Designing an antibody against a DUF3800 domain-containing protein

A glutamate near the start of a helix marks the site on our target, a DUF3800 domain-containing protein. Both chains of the starting antibody Fv touch it, while the heavy chain also meets an acidic loop and the light chain lies against helices. All structures here are generated by a model, and effects on binding are predicted from them, not measured.

Target sequence: MEKIKALYMFLDESADSTKHRATVDTPSVTLTVVGVSSPEVAIQTAKQLIQEGKAELVELCGACGYRVAKAVYEAVGDQAPVGMTVHQFDNAPKICELIKKWG

Starting antibody: VH: EVQLVESGGGLVQPGGSLRLSCAASGFTISSKHMSWVRQAPGKGLEWVSVILGSGKINYADSVKGRFTISRHNSKNTLYLQMNSLRAEDTAVYYCARPPSRSGVWGQGTTVTVSS VL: DIVMTQSPSFLSASVGDRVTITCRASQGNPYGTHAWYQQKPGKAPKLLIYADSILQSGVPSRFSGSGSGTEFTLTISSLQPEDFATYYCQQYLNDLYITFGQGTKLEIK

This is the structural model for those sequences.
């Protein structure tokens, strides 16, 4: 069974994408998680890992939003599917409280 | 509203030193990307230095070894220490947030290096 | 060192014209991304486009950015009187390597 090589990126301005990454392997999936400091680093990381054959599916955290997801999709969407986490209105109060930790 | 206000510019002789300050308001600079960009009179924009949210720092080759970027988180202020100043360092100095965040620039502070 | 070269360096155009400004890197970097700025005399630069094609909030939709790799463009679809300014491209690589183009001055014909 061939594995799916997935990339999950989360947006965190304090992150260093060369240090804040990890890989989880199962028999059917290799998942690489990368903290990216900016939309520009997200695009660059996706392009690099796809070119290196280390990613063939891209997933984005909810902090990215639609504009960043569109930019990543335009940059690599001909080569890999691009998905994103979305939240519904019932999460909004809890998300707002959580984000206050970052000041 | 996000604002950046530079200060500390002035007239200095070659070989002298200045420290520029950039006071931030409307956000906290801790763990965030901040940069300095300069513009000589009648010339284009030149990137000078960046400090990333991760703590990584980089400088343009023209200022390496002479300039030091730093920040004081409790004062919410970015600094540029400029040593061994040269005539070619004469410029308006801007502090800036990276484009992907707010793209906000300060109004600039003028440094003139002249005998 | 990577040099960002804008073309043209100077452009004269009329209100209503479609204007295109090109920015090229001296060396290929497939991972670099670009931003575009507008600057009027005596003012700080104003961000227009970032991450190649994302329009900054508050910037009119007549501005657009496109391109990849070594060549990026800024297009103004229908030039307005307030658009006469100097335009700069900027390349980012890993947020640490930052370079501006030399600028393009856009004047009224």
């Amino acid at each position: 069974m061939e594995k799916i090589k997935a990339l999950y990126m989360f947006l965190d301005e304090s992150a260093d994408s060369t240090k804040h990454r990890a890989t989880v392997d199962t028999p059917s999936v290799t998942l690489t998680v990368v903290g990216v400091s900016s939309p520009e680093v997200a695009i660059q990381t996706a392009k690099q890992l796809i070119q290196e054959g280390k990613a063939e599916l891209v997933e984005l955290c909810g902090a990215c939003g639609y504009r960043v997801a569109k930019a990543v999709y335009e940059a690599v969407g001909d080569q890999a599917p691009v998905g994103m986490t979305v939240h519904q209105f019932d999460n909004a109060p809890k998300i707002c409280e959580l984000i206050k930790k970052w000041g | 509203e996000v604002q950046l206000v530079e200060s500390g510019g002035g007239l200095v002789q070659p070989g002298g030193s200045l420290r520029l300050s950039c006071a931030a308001s409307g956000f906290t600079i801790s763990s965030k990307h901040m940069s300095w960009v300069r513009q000589a009179p009648g010339k284009g924009l030149e990137w000078v230095s960046v400090i990333l949210g991760s703590g990584k720092i980089n400088y343009a080759d023209s200022v390496k070894g002479r300039f030091t970027i730093s920040r004081h988180n409790s004062k919410n202020t970015l600094y540029l220490q400029m040593n061994s100043l040269r005539a070619e360092d004469t410029a308006v100095y801007y502090c800036a947030r990276p484009p992907s965040r707010s793209g906000v620039w300060g109004q600039g502070t003028t440094v003139t290096v002249s005998s | 060192d990577i040099v960002m070269t804008q073309s043209p360096s100077f452009l004269s155009a009329s209100v209503g014209d479609r204007v295109t400004i090109t920015c090229r890197a001296s060396q290929g970097n497939p991972y670099g991304t670009h931003a575009w700025y507008q600057q009027k005399p005596g003012k700080a630069p104003k961000l227009l486009i970032y991450a190649d094609s994302i329009l900054q909030s508050g910037v009119p939709s007549r501005f657009s950015g496109s391109g990849s790799g070594t060549e990026f463009t800024l297009t103004i679809s229908s030039l307005q009187p307030e658009d006469f300014a100097t335009y700069y491209c900027q390349q980012y690589l890993n947020d640490l390597y930052i370079t501006f183009g030399q600028g393009t001055k856009l004047e009224i014909k």

Numbering is sequential along each chain, not by an antibody scheme. Antibody residues are marked heavy or light, and unmarked residues belong to the target. Each round makes substitutions in the reference, the best design so far.

The first round changes heavy proline 98 to arginine and heavy proline 99 to histidine in CDR-H3. The prolines only graze target Glu13 and Glu40, respectively. Does this improve or worsen predicted binding?

It improves it, and the variant becomes the reference. Heavy Arg98 forms a salt bridge with Glu40, while heavy His99 brushes Glu13. The new charge pair plausibly outweighs the losses, which include the bridge from heavy Arg101 to Glu13, though neither substitution is tested alone.

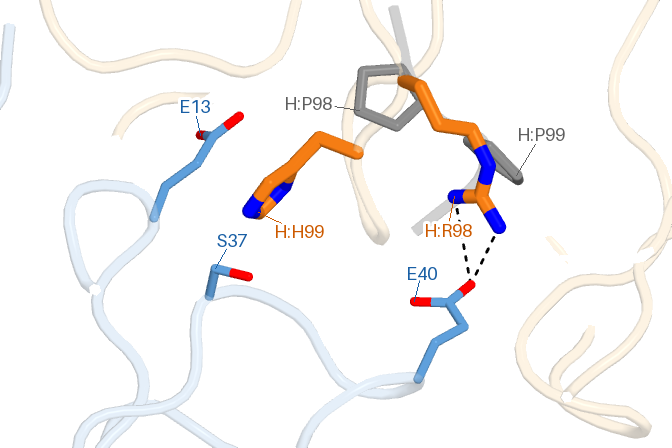
Heavy proline 98 to arginine and proline 99 to histidine, with old side chains gray, new ones orange, and target Glu13, Ser37 and Glu40 blue. Each close-up shows one of several predicted models, with close polar atoms joined by dashes; the description keeps to bonds found in a majority of the models.

Next come light alanine 51 to proline in CDR-L2, and light tyrosine 92 to serine and leucine 93 to tyrosine in CDR-L3. The alanine rests against Glu40 and bonds to it through its backbone, the tyrosine grazes Glu40, and the leucine contacts Gln44. Is the variant predicted to bind more tightly than the reference?

Yes, more tightly, and all three are kept. Light Pro51 nestles against Pro39, Ile43 and Ala71. Glu40 gains hydrogen bonds from light Ser92 and the backbone of light residues 93 to 95. Covering a nonpolar patch and satisfying a carboxylate may both contribute.

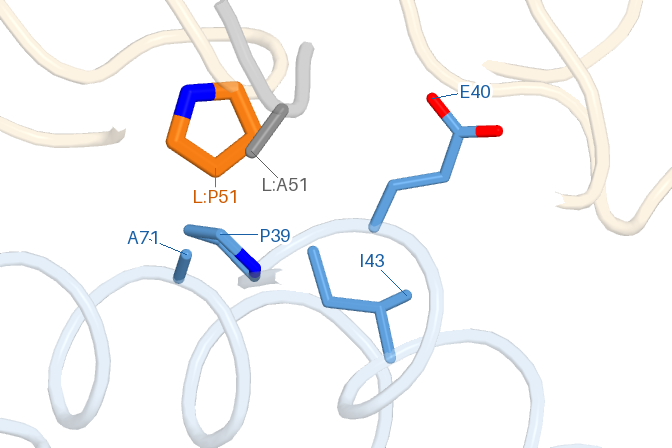
Light alanine 51 to proline, beside target Pro39, Glu40, Ile43 and Ala71.

Consider heavy serine 31 to glycine, heavy leucine 52 to valine and light glutamine 56 to methionine. Only the serine, in CDR-H1, has a steady contact, with Ser14. Would you label the predicted effect gain, loss or neutral?

Neutral, or nearly so, and the reference stands. Heavy Gly31 makes a backbone-to-backbone hydrogen bond with Ser14, heavy Val52 finds no partner, and light Met56 skims Arg67. Heavy His33 loses its bond to Ser37, so the effects may cancel.

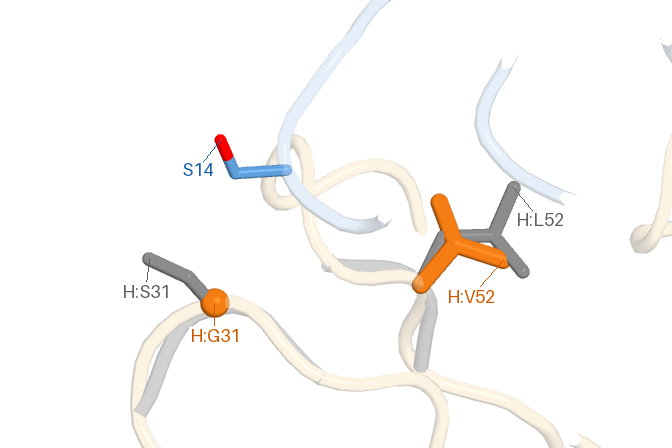
Heavy serine 31 to glycine and leucine 52 to valine, with target Ser14.

Heavy serine 31 to glycine returns beside Ser14, now with light glycine 32 to alanine, at a CDR-L1 position without steady target contact. Does this pair tend to improve or spoil modelled binding?

It improves it, and both carry forward. The backbone bond to Ser14 reappears, this time with nothing lost. Light Ala32 still lacks a steady partner, so the contacts cannot explain any share it has in the gain.

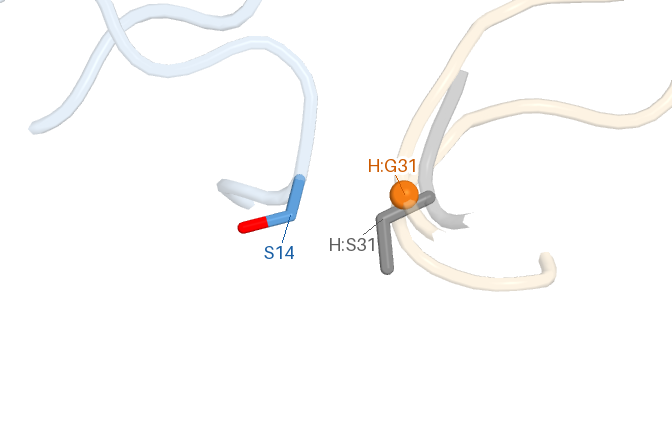
Heavy serine 31 to glycine, next to target Ser14.

Now take light tyrosine 50 to isoleucine and light leucine 55 to phenylalanine. The framework tyrosine lies against Pro39, and the leucine's backbone bonds to Arg67. Does the variant retain less predicted affinity than the reference?

Yes, far less, and it is discarded. The model cannot place the antibody reliably, so there are no contacts to read. Aromatic rings stack well on proline, and a branched isoleucine may be a poor substitute.

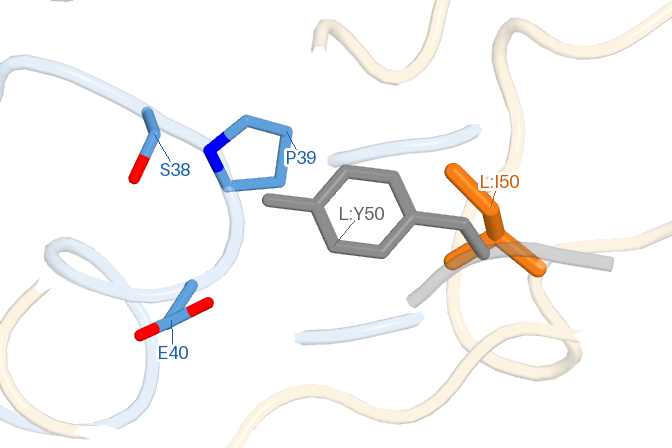
Light tyrosine 50 to isoleucine, laid onto the reference pose by target Ser38, Pro39 and Glu40.

Suppose we introduce heavy histidine 99 to asparagine and light tyrosine 50 to phenylalanine, where the histidine brushes Glu13 and the tyrosine covers Pro39. Does computed binding go down?

Yes, it drops, and the reference stays. Both new residues keep those contacts, but heavy Arg98 loses its salt bridge to Glu40. Changing its neighbour may shift CDR-H3, although the missing tyrosine hydroxyl could also matter.

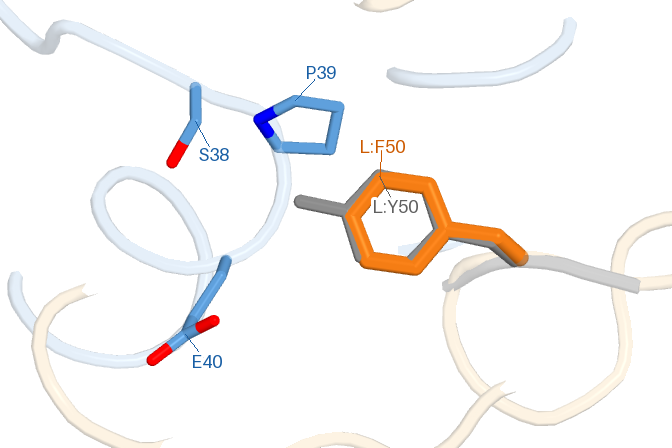
Light tyrosine 50 to phenylalanine, near target Ser38, Pro39 and Glu40.

Light tyrosine 50 to lysine and light serine 92 to arginine replace the ring on Pro39 and a hydroxyl bonded to Glu40. Do they improve or worsen predicted binding?

They worsen it greatly and are set aside. No dependable binding arrangement emerges. Positive charge might seem to suit Glu40, but these long side chains may not fit where a flat ring and a small hydroxyl sit.

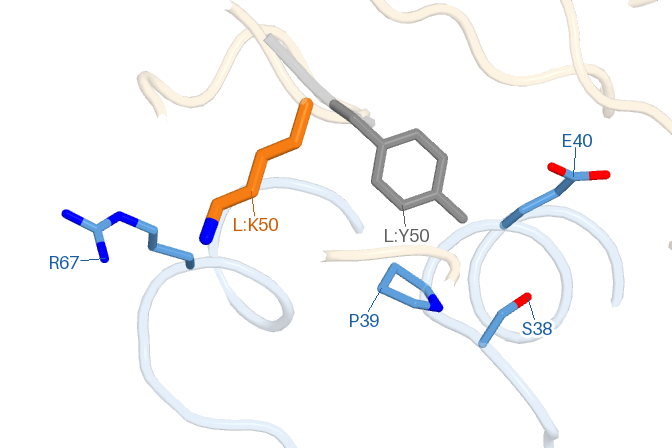
Light tyrosine 50 to lysine, laid onto the reference pose with target Pro39, Glu40 and Arg67.

This round pairs heavy glycine 53 to asparagine in CDR-H2 with light serine 57 to glutamine in CDR-L2. The glycine skims Glu13 and Ser14, and the serine skims Arg67. Is the variant expected to bind more tightly?

No, far less tightly, so neither is kept. Its placement on the target is uncertain. Perhaps the glycine allows a close approach or a backbone turn that a side chain prevents.

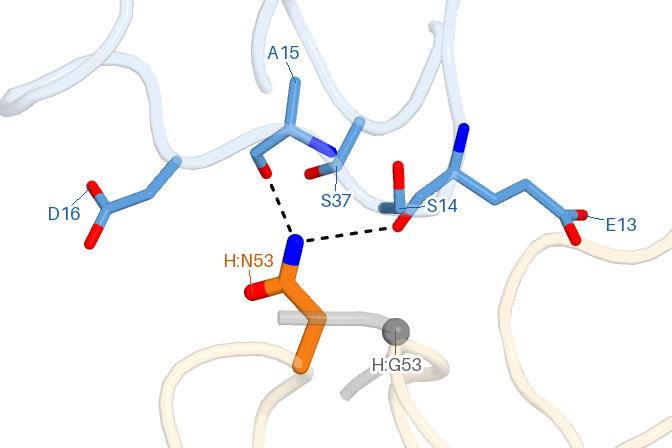
Heavy glycine 53 to asparagine, beside target Glu13 through Asp16 and Ser37.

In the heavy chain, take histidine 33 to asparagine, serine 54 to tyrosine and arginine 97 to asparagine. The histidine lies on Glu13 and bonds to Ser37, the serine contacts Asp16, and the arginine pairs with Glu13. Is the prediction gain, loss or neutral?

A large loss, leaving the reference unchanged. Heavy Tyr54 spreads over Ser14, Ala15 and Asp16, but heavy Asn33 keeps only a backbone bond to Glu13. The salt bridges from heavy positions 97 and 56 both vanish, and extra packing probably cannot repay that loss on an acidic loop.

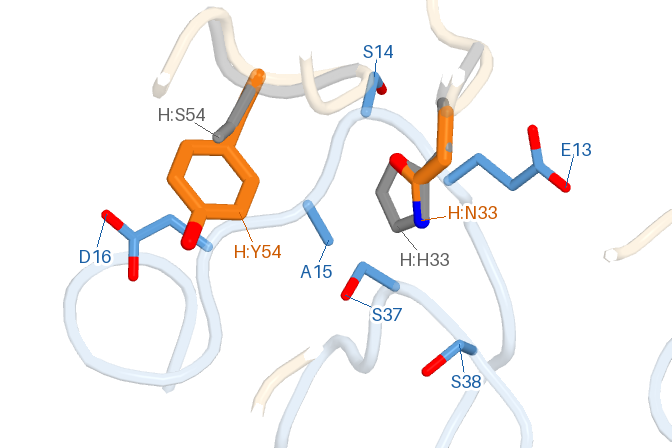
Heavy serine 54 to tyrosine and histidine 33 to asparagine, with target Glu13 through Asp16, Ser37 and Ser38.

Next are light aspartate 52 to serine and light aspartate 95 to glutamine. The first aspartate grazes Ile43, while the second bonds to Ser37 and Ser38, close to the like charge of Glu40. Does removing these acids improve or spoil modelled binding?

It spoils it badly, and the aspartates stay. Light Gln95 keeps the Ser38 bond but loses Ser37, and light Ser52 has no steady contact. Bridging both target serines may be worth more than relieving repulsion.

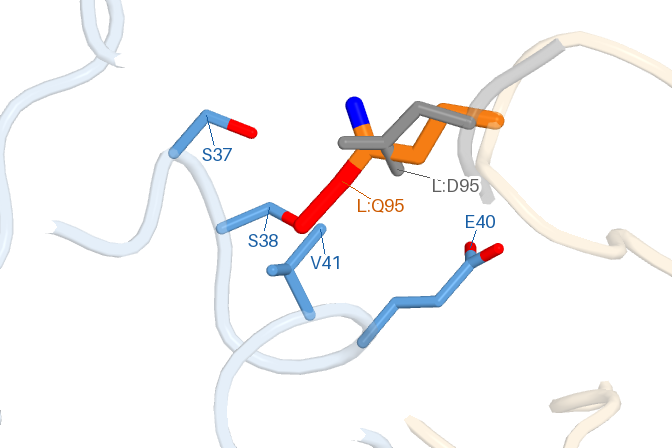
Light aspartate 95 to glutamine, with target Ser37, Ser38, Glu40 and Val41.

Light tyrosine 50 to leucine and light tyrosine 93 to leucine alter the Pro39 contact and a residue whose backbone bonds to Glu40. Does this variant retain less computed affinity?

Yes, much less, and it is dropped. Light Leu50 contacts Glu40 instead of Pro39, and light Leu93 only brushes Gln44. Glu40 loses hydrogen bonds from light positions 33, 92 and 93, suggesting that one or both rings support that network.

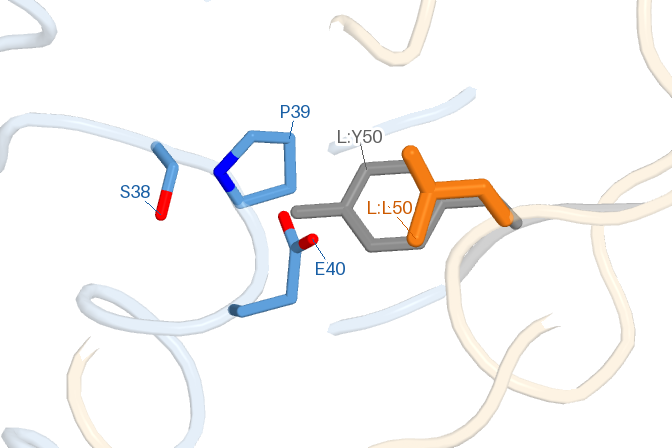
Light tyrosine 50 to leucine, beside target Ser38, Pro39 and Glu40.

Try heavy arginine 98 to lysine, light tyrosine 31 to phenylalanine and light aspartate 95 to proline. The arginine pairs with Glu40, the tyrosine lies along Gln44, Lys47 and Gln48 and bonds to Gln51, and the aspartate holds Ser37 and Ser38. Does predicted binding go down?

Yes, sharply, so the reference holds. Heavy Lys98 preserves the salt bridge, but light Phe31 loses Gln48 and Gln51, and light Pro95 trades its hydrogen bonds for contact with Val41. The missing polar groups are the likely cause, including the backbone NH that proline lacks.

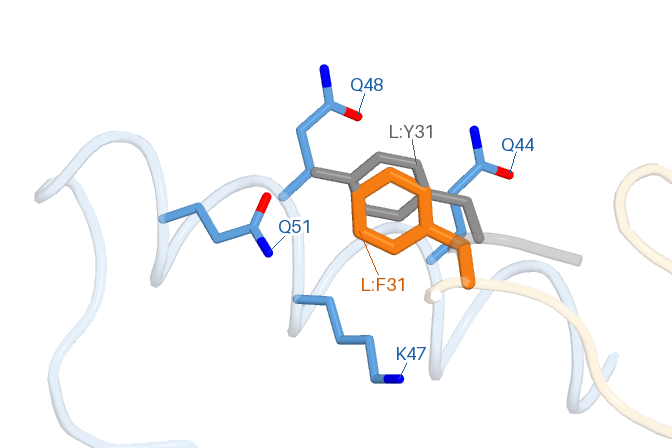
Light tyrosine 31 to phenylalanine, along target Gln44, Lys47, Gln48 and Gln51.

Heavy lysine 56 to tyrosine and heavy arginine 97 to tyrosine put rings at positions that form salt bridges with Asp16 and Glu13, respectively. Does that improve or worsen expected binding?

It worsens it severely, and neither survives. The model settles on no trustworthy complex. Neutral, bulky rings presumably serve the acidic loop less well than flexible positive side chains.

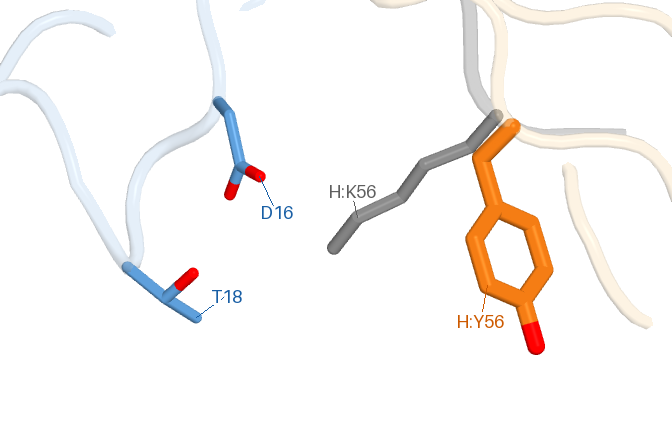
Heavy lysine 56 to tyrosine, laid onto the reference pose near target Asp16 and Thr18.

Now combine heavy histidine 33 to tryptophan, heavy serine 54 to asparagine and light aspartate 52 to asparagine. The histidine engages Glu13 and Ser37, the serine meets Asp16, and the aspartate skims Ile43. Is modelled binding tighter than in the reference?

No, it is weaker, and the variant is left behind. Heavy Asn54 adds a bond to the Ala15 backbone, and light Asn52 still skims Ile43. Heavy Trp33, however, loses the Ser37 bond and Glu13 packing, and heavy Arg101 nears the like charge of Arg67. Either could account for the decline.

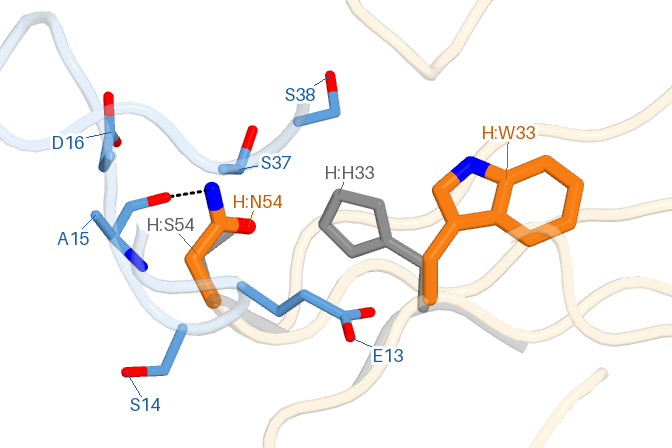
Heavy serine 54 to asparagine and histidine 33 to tryptophan, by target Glu13 through Asp16, Ser37 and Ser38.

Heavy histidine 33 to arginine again changes the CDR-H1 partner of Glu13 and Ser37. With it comes light proline 30 to glycine, where the backbone bonds to Lys47. Is this a predicted gain, a loss or neutral?

A loss, so the reference remains. Both positions keep their backbone bonds, but heavy Arg33 gives up the histidine's other contacts, as asparagine and tryptophan do. The compact polar ring seems to fit best, though glycine may also loosen CDR-L1.

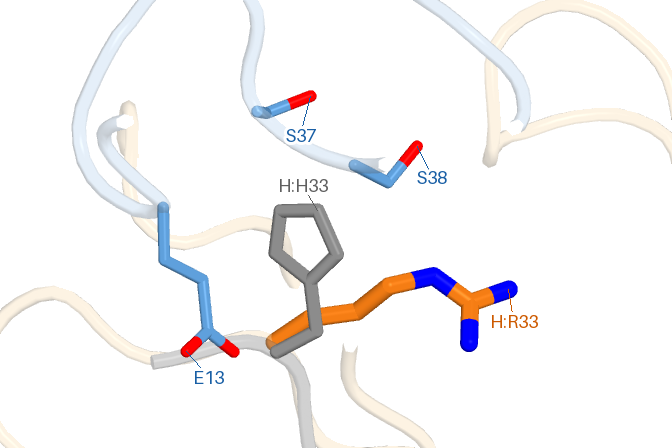
Heavy histidine 33 to arginine, with target Glu13, Ser37 and Ser38.

Consider heavy lysine 56 to leucine, light serine 53 to tyrosine and light aspartate 95 to glutamate. The lysine pairs with Asp16, the serine bonds to Glu74, and the aspartate bridges Ser37 and Ser38. Do these substitutions improve or spoil computed binding?

They spoil it by a wide margin and are rejected. Light Glu95 still reaches both serines, but heavy Leu56 only grazes Asp16, light Tyr53 loses Glu74, and light Tyr93 loses its Glu40 bond. Those broken polar links probably add up.

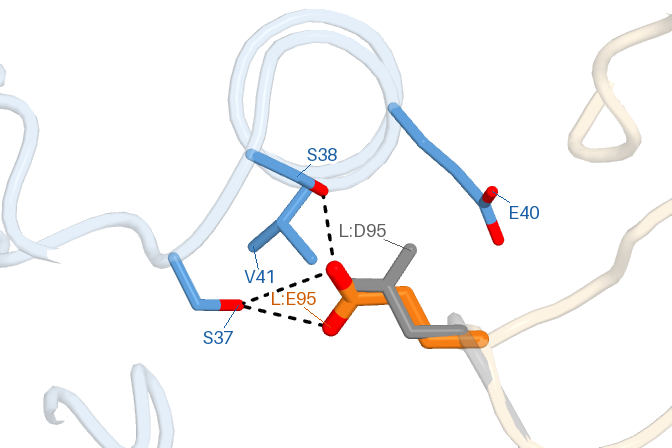
Light aspartate 95 to glutamate, near target Ser37, Ser38, Glu40 and Val41.

Take heavy glycine 53 to arginine, light threonine 33 to tyrosine and light isoleucine 54 to leucine. The glycine skims Glu13 and Ser14, the threonine bonds to Glu40, and the isoleucine rests on Arg67, Lys70 and Ala71. Does the variant retain less predicted affinity?

Yes, far less, and nothing carries forward. Its docking is too uncertain to interpret. Crowding is a reasonable guess, since two small interface residues become large ones.

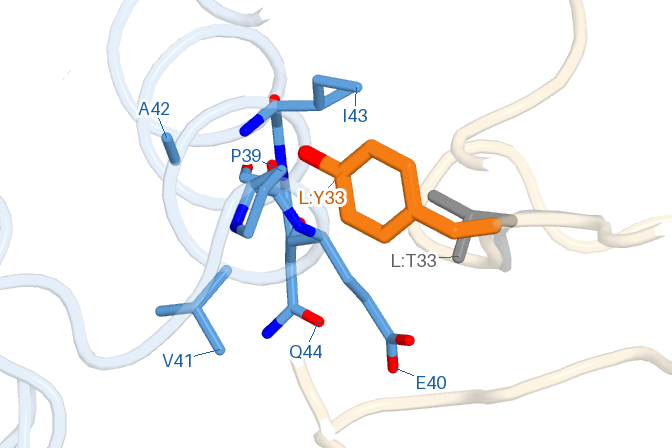
Light threonine 33 to tyrosine, laid onto the reference pose beside target Pro39 through Gln44.

In the light chain, introduce threonine 33 to arginine, isoleucine 54 to histidine and serine 57 to tyrosine. The threonine holds Glu40, the isoleucine covers Arg67, Lys70 and Ala71, and the serine brushes Arg67. Does modelled binding go down?

Yes, steeply, and the reference is retained. Light Arg33 lies against Glu40 and Ile43 without forming a salt bridge. Light His54 bonds to Arg67 but leaves Lys70 and Ala71, and light Tyr57 finds no steady partner. An opposite charge apparently helps little without the geometry to pair.

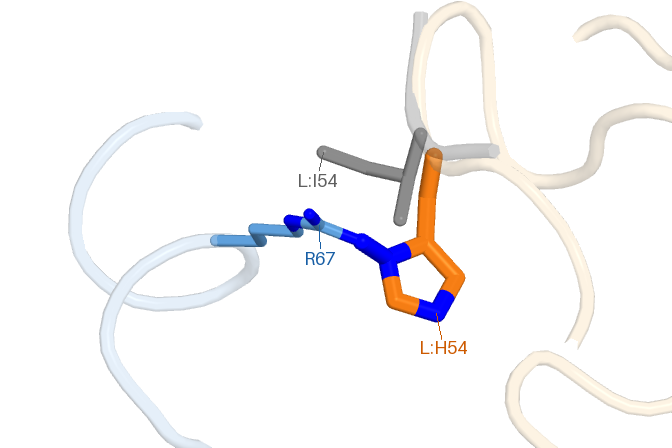
Light isoleucine 54 to histidine beside target Arg67, with the reference laid onto the new pose.

The best design is therefore the one from the fourth round, carrying heavy Gly31, Arg98 and His99 and light Ala32, Pro51, Ser92 and Tyr93. It is predicted to bind far better than the starting antibody, with moderate confidence in its modelled interface.

Final antibody: VH: EVQLVESGGGLVQPGGSLRLSCAASGFTISGKHMSWVRQAPGKGLEWVSVILGSGKINYADSVKGRFTISRHNSKNTLYLQMNSLRAEDTAVYYCARRHSRSGVWGQGTTVTVSS VL: DIVMTQSPSFLSASVGDRVTITCRASQGNPYATHAWYQQKPGKAPKLLIYPDSILQSGVPSRFSGSGSGTEFTLTISSLQPEDFATYYCQQSYNDLYITFGQGTKLEIK

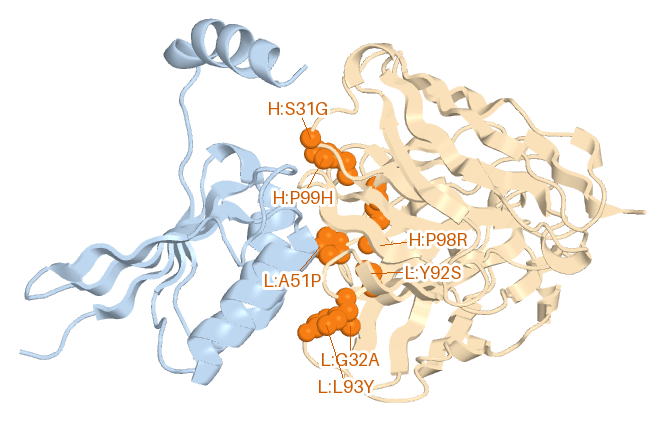
The whole final complex, with the target pale blue, the antibody pale orange, and side chains that differ from the start as orange spheres.

The predictions favor a binder that surrounds target Glu40, with a salt bridge from heavy Arg98, small hydroxyl side chains at light 33 and 92, and hydrogen bonds from the CDR-L3 backbone. Along the acidic loop, they favor positive heavy Arg97 and Lys56 opposite target Glu13 and Asp16, with glycines at heavy 31 and 53. Compact polar side chains suit the target serines: heavy His33 for Ser37, and light Asp95 for both Ser37 and Ser38.

On the helices, they favor light Tyr50 and Pro51 over the nonpolar patch at target Pro39, light Ile54 against Ala71, and the hydroxyls of light Tyr31 and Ser53 reaching target Gln51 and Glu74. Because the substitutions come in groups, each preference is an inference. Taken together, the predictions argue against enlarging heavy Gly53 or the small residues around Glu40, removing the ring at light 50, and trading salt bridges or hydrogen bonds for extra packing.